The target is the tail terminator from Eubacteriales.

Target sequence: MTILNFQEELAKDVEHILKDVVTTNAAGERIHGVTVYKQQLPVITSDEEDESKFFPYAIERLDEGKGVDDDSPWMVTADVLLGLHDAEPSNQGHQHILVMCQRLIDRYAAEPLLAKKYRAEQDMEWAVQDADTYPYFFGGVRIKFSVPKIGRREPVYG

Starting minibinder sequence: SRRERLAEELKELVREAFGSIDEDTARQIDRLTERKLEVLVKAFEHFGGYGKSWHEPILQPFLRR

Backbone model:
């Protein structure tokens, strides 16, 4: 299914885009990159884990798809939701969120194509909270992609 | 107490965002620390304009099933 392939390719790309961002998890360990989840976080049914196991995360959430007609692609809204833990006393953890948002935006501004098939629209949005939520920090980006309706395509782009 | 007020406020925000709140979620919210409640209330209030889908990932790390 093309939408599932889009979701998979976006998750891979987000992981790659953010791979060099260095933060700490709630246990104080240095973490490179983020764990990328599709649609939602896993369900925790064991008391072995606490909230620290999810951070730092990115969740790619597909919100809705709109098709105008048979000759138009799906217009799929994707939210990439970010969360991290940063207990540094400076209380500057929002900067990591800003860096992650900027990297995501820059990637699709410079090269709108994902997997040579899915095109990001350039009216992208980002948000970082402006309230003090130390040591938890949240943000995200919203990007609309055109996704072909007639299965997977591998066009040559020049 | 401040913690109890924040817990009630968060439950109201959850009801607004998701349409309802189940008993287990409400009970878990009542047991969160004051700081975690404050974090969640602030985050829910800030991201309200981005649709309800942004609220679930903010809340879920703090809940157990």
């Amino acid at each position: 299914m093309t939408i599932l392939n889009f979701q998979e390719e976006l998750a891979k790309d987000v992981e790659h885009i953010l791979k060099d961002v260095v933060t700490t998890n709630a246990a104080g360990e240095r973490i490179h990159g983020v764990t990328v989840y599709k649609q939602q976080l896993p369900v925790i049914t064991s008391d072995e884990e606490d909230e620290s196991k999810f951070f730092p995360y990115a969740i790619e959430r597909l919100d809705e798809g709109k098709g105008v007609d048979d000759d138009s692609p799906w217009m799929v809204t994707a939210d990439v939701l970010l969360g991290l833990h940063d207990a540094e006393p400076s209380n500057q953890g929002h900067q990591h969120i800003l860096v992650m948002c900027q990297r995501l935006i820059d990637r699709y501004a410079a090269e709108p194509l994902l997997a040579k098939k899915y095109r990001a629209e350039q009216d992208m949005e980002w948000a970082v909270q402006d309230a003090d939520t130390y040591p938890y920090f949240f943000g995200g980006v919203r990007i609309k992609f055109s996704v072909p309706k007639i299965g997977r395509r591998e066009p040559v782009y020049g | 107490s401040r913690r109890e007020r924040l817990a009630e406020e968060l439950k109201e925000l959850v009801r607004e965002a998701f349409g309802s709140i189940d008993e287990d979620t409400a009970r878990q919210i009542d047991r969160l620390t004051e700081r975690k409640l404050e974090v969640l209330v602030k985050a829910f209030e800030h991201f309200g304009g981005y649709g309800k889908s942004w609220h679930e990932p903010i809340l879920q790390p703090f809940l157990r099933r």

All structures and binding outcomes here are computed predictions, not laboratory measurements.

Introduced into the binder, Gly48Ala gives a predicted affinity that is essentially conserved. Position 48 lies in the binder's third helix, and neither glycine nor alanine keeps up a contact with the target. Alanine generally suits a helix better, but that brings no clear benefit here, and the starting design remains the incumbent.

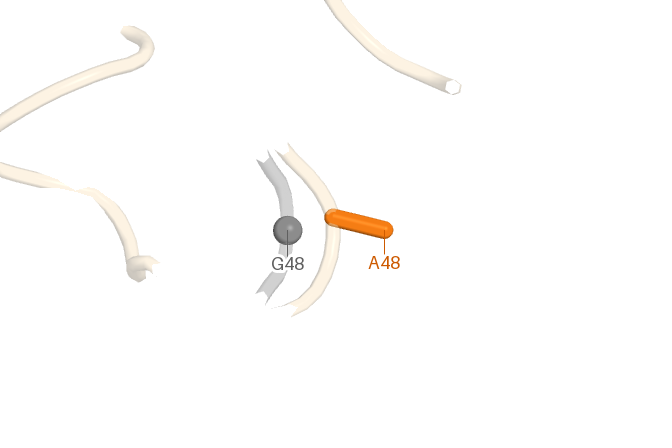
Gly48Ala, with the old side chain in gray and the new one in orange; target residues, blue in the close-ups, are too distant to be drawn here. Each close-up shows one of several predicted models, with close polar atoms joined by dashes; the discussion ignores those that don't recur across predictions.

With His55Ala, the binder is predicted to outperform the incumbent. Neither residue at this position in the fourth helix engages the target steadily. Elsewhere, binder Phe47 gains packing against target Val128, while binder His46 lets go of target Asp130 and binder Trp54 leaves target Gly139. These shifts do not readily explain the improvement. His55Ala is carried forward.

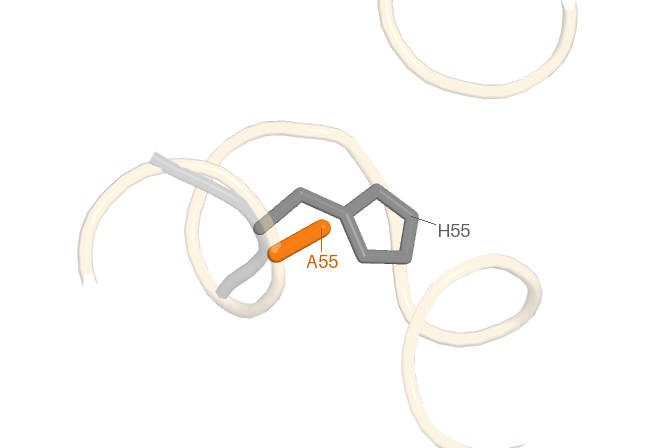
His55Ala, with no target residue near enough to be shown.

Tyr50Lys yields a binder that is expected to grip the target less firmly than the incumbent. Tyr50, in the binder's third helix, rests against target Ala127, and lysine reaches the same residue. A flexible, charged chain probably covers this small nonpolar patch less well than an aromatic ring does. Binder His46 regains its hydrogen bond to target Asp130, but the change is dropped.

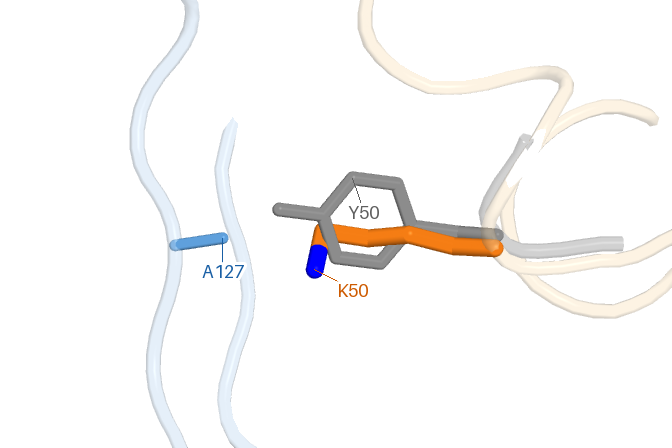
Tyr50Lys beside target Ala127.

Asp22Ser likely makes the binder neither tighter nor looser than the incumbent, according to the prediction. This binder loop position has no lasting contact with the target, with or without its negative charge. A backbone hydrogen bond appears between binder Lys42 and target Gln129 without evident benefit, and the incumbent stands.

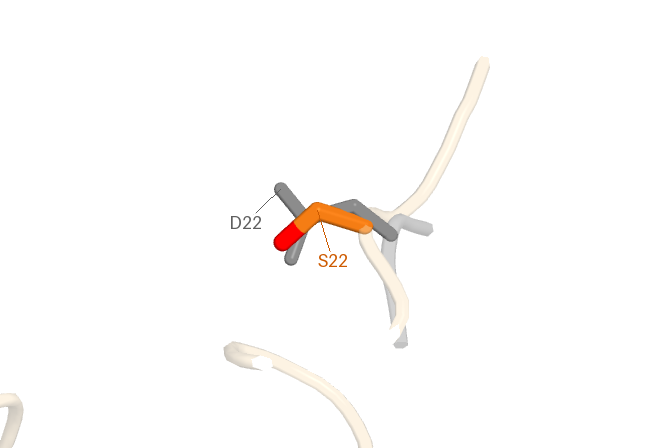
Asp22Ser, with no target residue within drawing range.

Introducing Arg65Ile compromises the predicted affinity. Arg65, the binder's C-terminal residue, lies against target Val43 and forms a backbone-to-backbone hydrogen bond with target Ile44. Isoleucine keeps neither interaction, although a hydrophobic residue might seem a natural partner for these two. The long arginine side chain may help hold the tail where the backbones can pair, and it is retained.

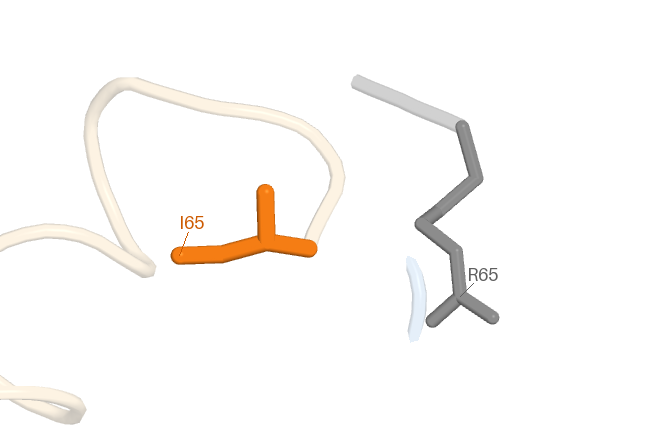
Arg65Ile, with the old binder superimposed on the new pose and no target residue close enough to draw.

The Lys52Pro design underperforms the incumbent by a wide margin in the prediction. Binder Lys52 only grazes target Arg61, so there is little direct contact to lose, yet the variant cannot be placed on the target with any confidence. The likely cause is the backbone: proline lacks an amide hydrogen and restricts local geometry, which could distort the fourth helix just ahead of binder Ser53 and Trp54. The change is discarded.

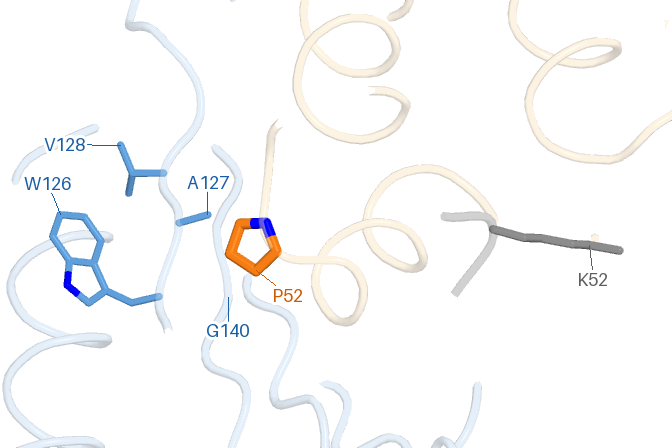
Lys52Pro, laid onto the earlier design's pose, with target Trp126, Ala127, Val128 and Gly140.

Tyr50Lys/Lys52Pro yields a binder modelled to hold the target far less firmly than the incumbent. Again no reliable pose emerges, so the fate of the contact between binder position 50 and target Ala127 is unknown. Each change is unfavorable alone, and the proline by itself is enough to cause a loss of this size. Neither is kept.

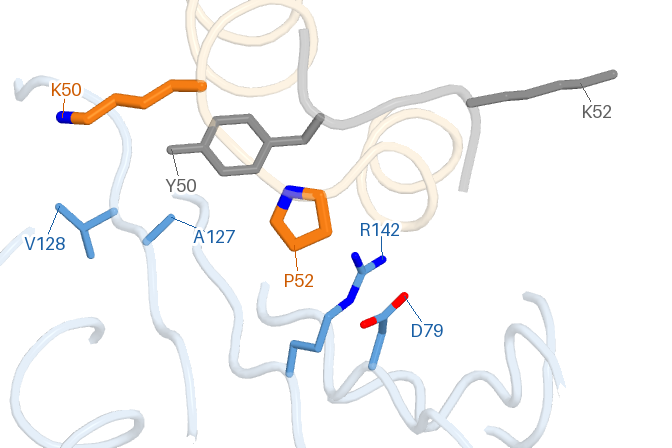
Tyr50Lys/Lys52Pro, placed on the earlier design's pose, with target Asp79, Ala127, Val128 and Arg142.

Ile58His is predicted to make a much looser binder than the incumbent. Ile58, in the binder's fourth helix, packs against target Phe138. Histidine still touches that ring and adds both packing and a hydrogen bond with target Tyr57. Around it, however, binder Phe47 loses target Val128, binder Pro57 loses target Ile59, and binder Ser53 loses its backbone hydrogen bond to target Arg61. A polar ring seems to fit poorly in this largely hydrophobic site, at a cost that the new hydrogen bond does not repay. The isoleucine stays.

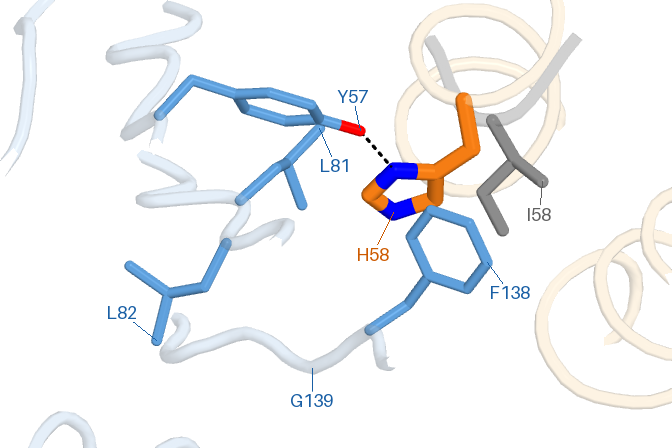
Ile58His among target Tyr57, Leu81, Leu82, Phe138 and Gly139.

Introduced together, Glu45Arg/Pro57Ala leave the computed affinity about where it is. Binder position 45, in the third helix, has no steady partner with either charge. Binder Pro57 sits against target Ile59, Arg61 and Leu81, whereas the smaller alanine keeps only Leu81 and makes a backbone hydrogen bond to target Tyr57. Binder Pro61 loses packing on target Glu51 and Phe54, while binder His46 and Phe47 pick up target Asp130 and Gly139, respectively. Gains and losses may cancel, and the incumbent is unchanged.

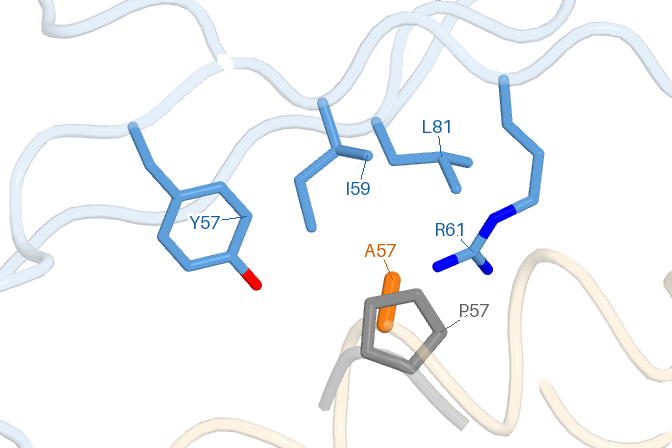
Pro57Ala with target Tyr57, Ile59, Arg61 and Leu81.

With Pro57Met, the binder is expected to perform like the incumbent. Methionine preserves the packing on target Ile59 and Leu81 but not on Arg61, which also loses its hydrogen bond with the backbone of binder Ser53. Binder His46, Phe47 and Pro61 shift as in the previous design. The site appears to accept a longer nonpolar side chain without rewarding it, so proline remains.

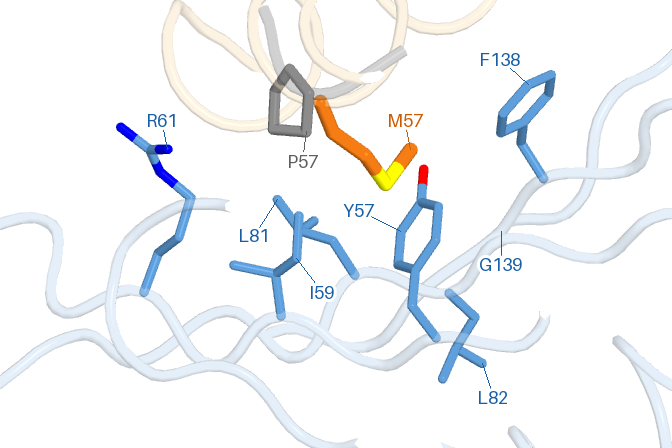
Pro57Met with target Tyr57, Ile59, Arg61, Leu81, Leu82, Phe138 and Gly139.

Tyr50Phe yields a binder predicted to grip the target about as firmly as the incumbent. Phenylalanine rests on target Ala127 just as tyrosine does. Taken with the loss on changing to lysine, this suggests that the ring matters at binder position 50 and the hydroxyl is dispensable. The change offers no advantage and is not adopted.

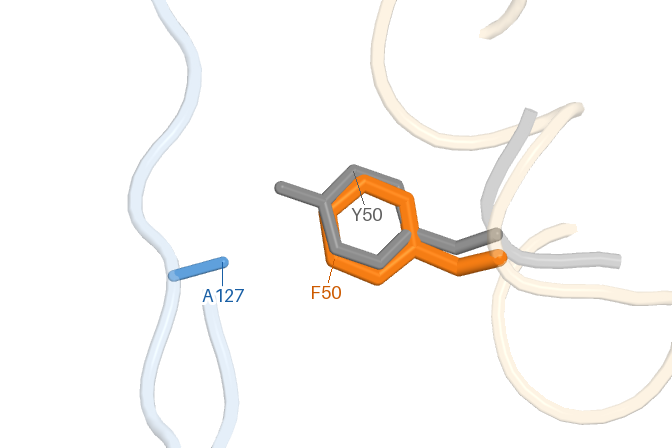
Tyr50Phe next to target Ala127.

Leu63Ala/Arg64Ala likely makes the binder looser than the incumbent, as modelled. Both positions are in the binder's C-terminal loop. Residue 63 only brushes target Ile44, whether leucine or alanine. Arg64 packs against that same isoleucine, while its replacement meets target Asp47 instead, and binder Pro61 loses target Phe54. Reduced cover over target Ile44 is a plausible cause, though the two changes cannot be separated. Both are dropped.

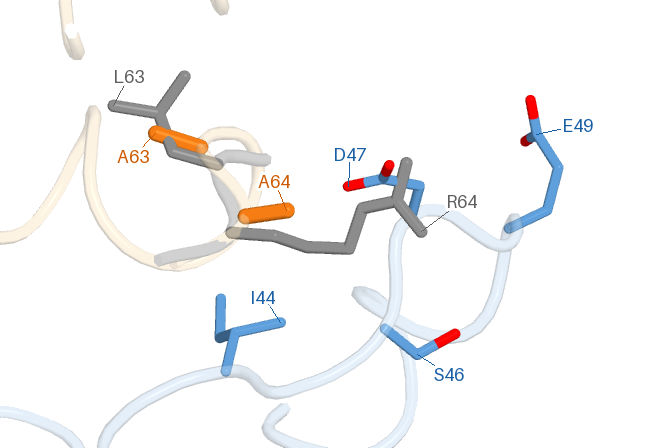
Leu63Ala/Arg64Ala with target Ile44, Ser46, Asp47 and Glu49.

Placed in the binder, Arg65Val gives a lower predicted affinity. Valine makes only glancing contact with target Val43, and the backbone hydrogen bond to target Ile44 disappears. Binder Pro61 also comes away from target Glu51 and Phe54. As with isoleucine, a short, beta-branched side chain seems unable to anchor the tail as arginine does, and the incumbent holds.

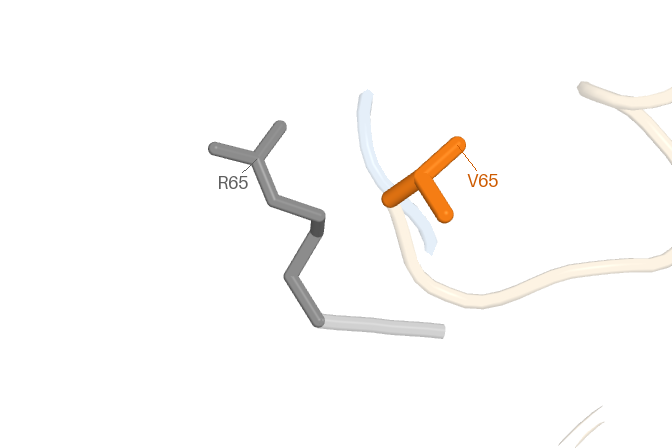
Arg65Val, with the old binder overlaid on the new pose and no target residue near enough to appear.

The Arg3Lys/Glu45Arg design is computed to outperform the incumbent. Neither binder position, in the first and third helices respectively, contacts the target steadily before or after. Binder His46 recovers its packing and hydrogen bond with target Asp130, and binder Phe47 gains target Gly139, but the same contacts also appear in designs that do not improve. Replacing glutamate with arginine could suit the acidic target loop bearing Asp130 and Asp132. However, Glu45Arg brings no gain when paired with Pro57Ala, and neither of the present changes is tested alone. Both join His55Ala in the new incumbent.

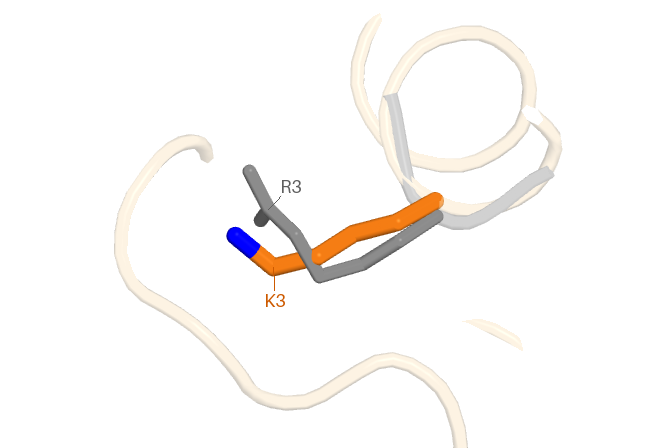
Arg3Lys, with no target residue close enough to be included.

Gly48Ala, now made in this incumbent, yields a binder expected to grip the target more firmly. The alanine still has no steady target contact. Binder Tyr50 gains a backbone hydrogen bond to target Arg142, while binder Pro57 loses one to target Tyr57. Alanine may stabilize the helix that presents binder His46, Phe47 and Tyr50, but since the same change is neutral in the starting design, any such benefit seems to depend on the surrounding sequence. The change is carried forward.

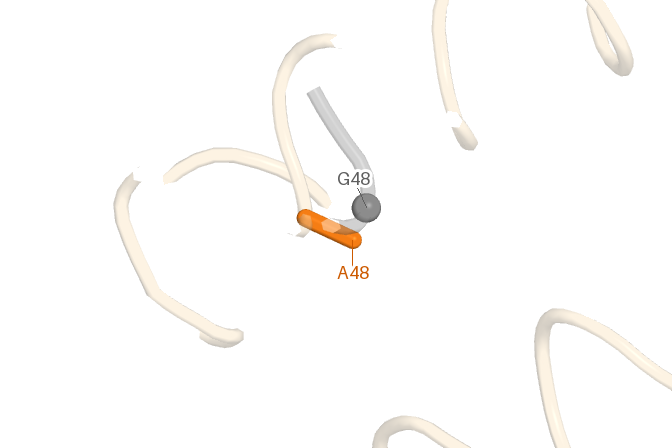
Gly48Ala, with no target residue lying close enough to show.

Pro57Val/Leu63Trp is predicted to make the binder looser than the incumbent. At binder position 57, valine keeps target Leu81 but trades target Ile59 for Arg61. Tryptophan at 63, for all its bulk, skims target Ile44 just as leucine does. Binder Ser53 gains a hydrogen bond to target Arg61, and binder Gln60 settles against target Gln40 and Leu41, so the contacts alone do not explain the loss. Valine's modest helix propensity or an exposed tryptophan could contribute. Neither change is kept.

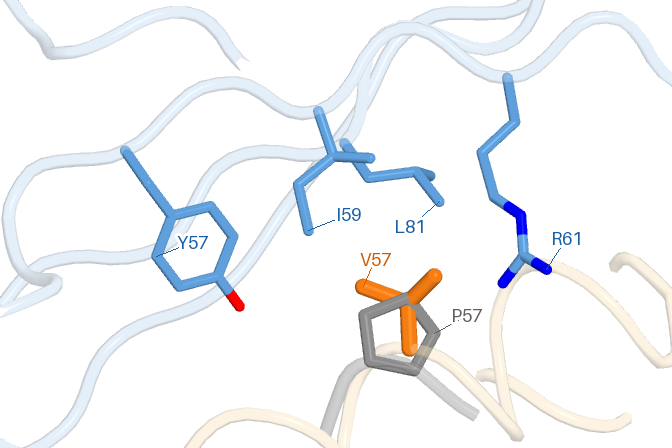
Pro57Val with target Tyr57, Ile59, Arg61 and Leu81.

The best design overall is Arg3Lys/Glu45Arg/Gly48Ala/His55Ala, which has a confidently modelled interface and is predicted to bind far better than the starting design.

Final sequence: SRKERLAEELKELVREAFGSIDEDTARQIDRLTERKLEVLVKAFRHFAGYGKSWAEPILQPFLRR

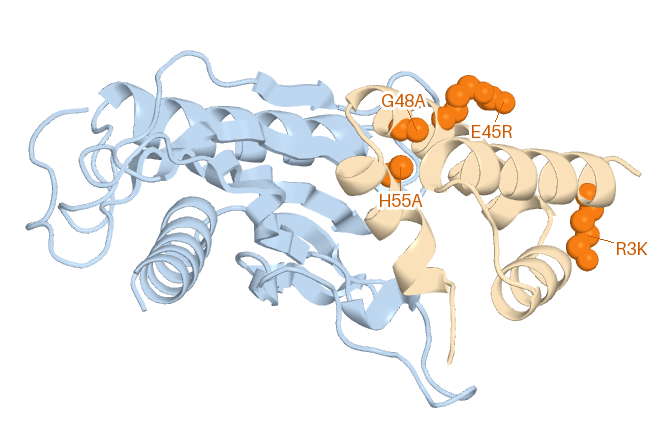
The whole final complex, with the target in pale blue, the binder in pale orange and the side chains of Arg3Lys/Glu45Arg/Gly48Ala/His55Ala as orange spheres.

Against this target, the predictions favor a binder that covers the strands with aromatic and aliphatic side chains. Binder Phe47 and Ile58 meet target Phe138, binder Trp54 lies across target Leu81, Ala127 and Gly140 while hydrogen bonding to target Asp79, and either tyrosine or phenylalanine at binder position 50 covers target Ala127. Binder position 57 accepts proline or methionine against target Ile59 and Leu81, and binder Val39 and Phe62 pack on target Tyr136. Polar pairs surround this core: binder Lys36 with target Glu51, binder Glu56 with target Arg61, and binder His46 with target Asp130. At the tail, binder Arg64 and Arg65 hold the target loop around Val43 and Ile44 through packing and hydrogen bonds to its backbone. Many of these positions are never varied, so their roles rest on the modelled structure alone.

The predictions disfavor proline at binder position 52, histidine at 58, lysine at 50 and beta-branched residues at 65, as well as the pairs Leu63Ala/Arg64Ala and Pro57Val/Leu63Trp. Every predicted gain comes from positions without steady target contact, which favors preserving the contact residues and tuning the helices that carry them.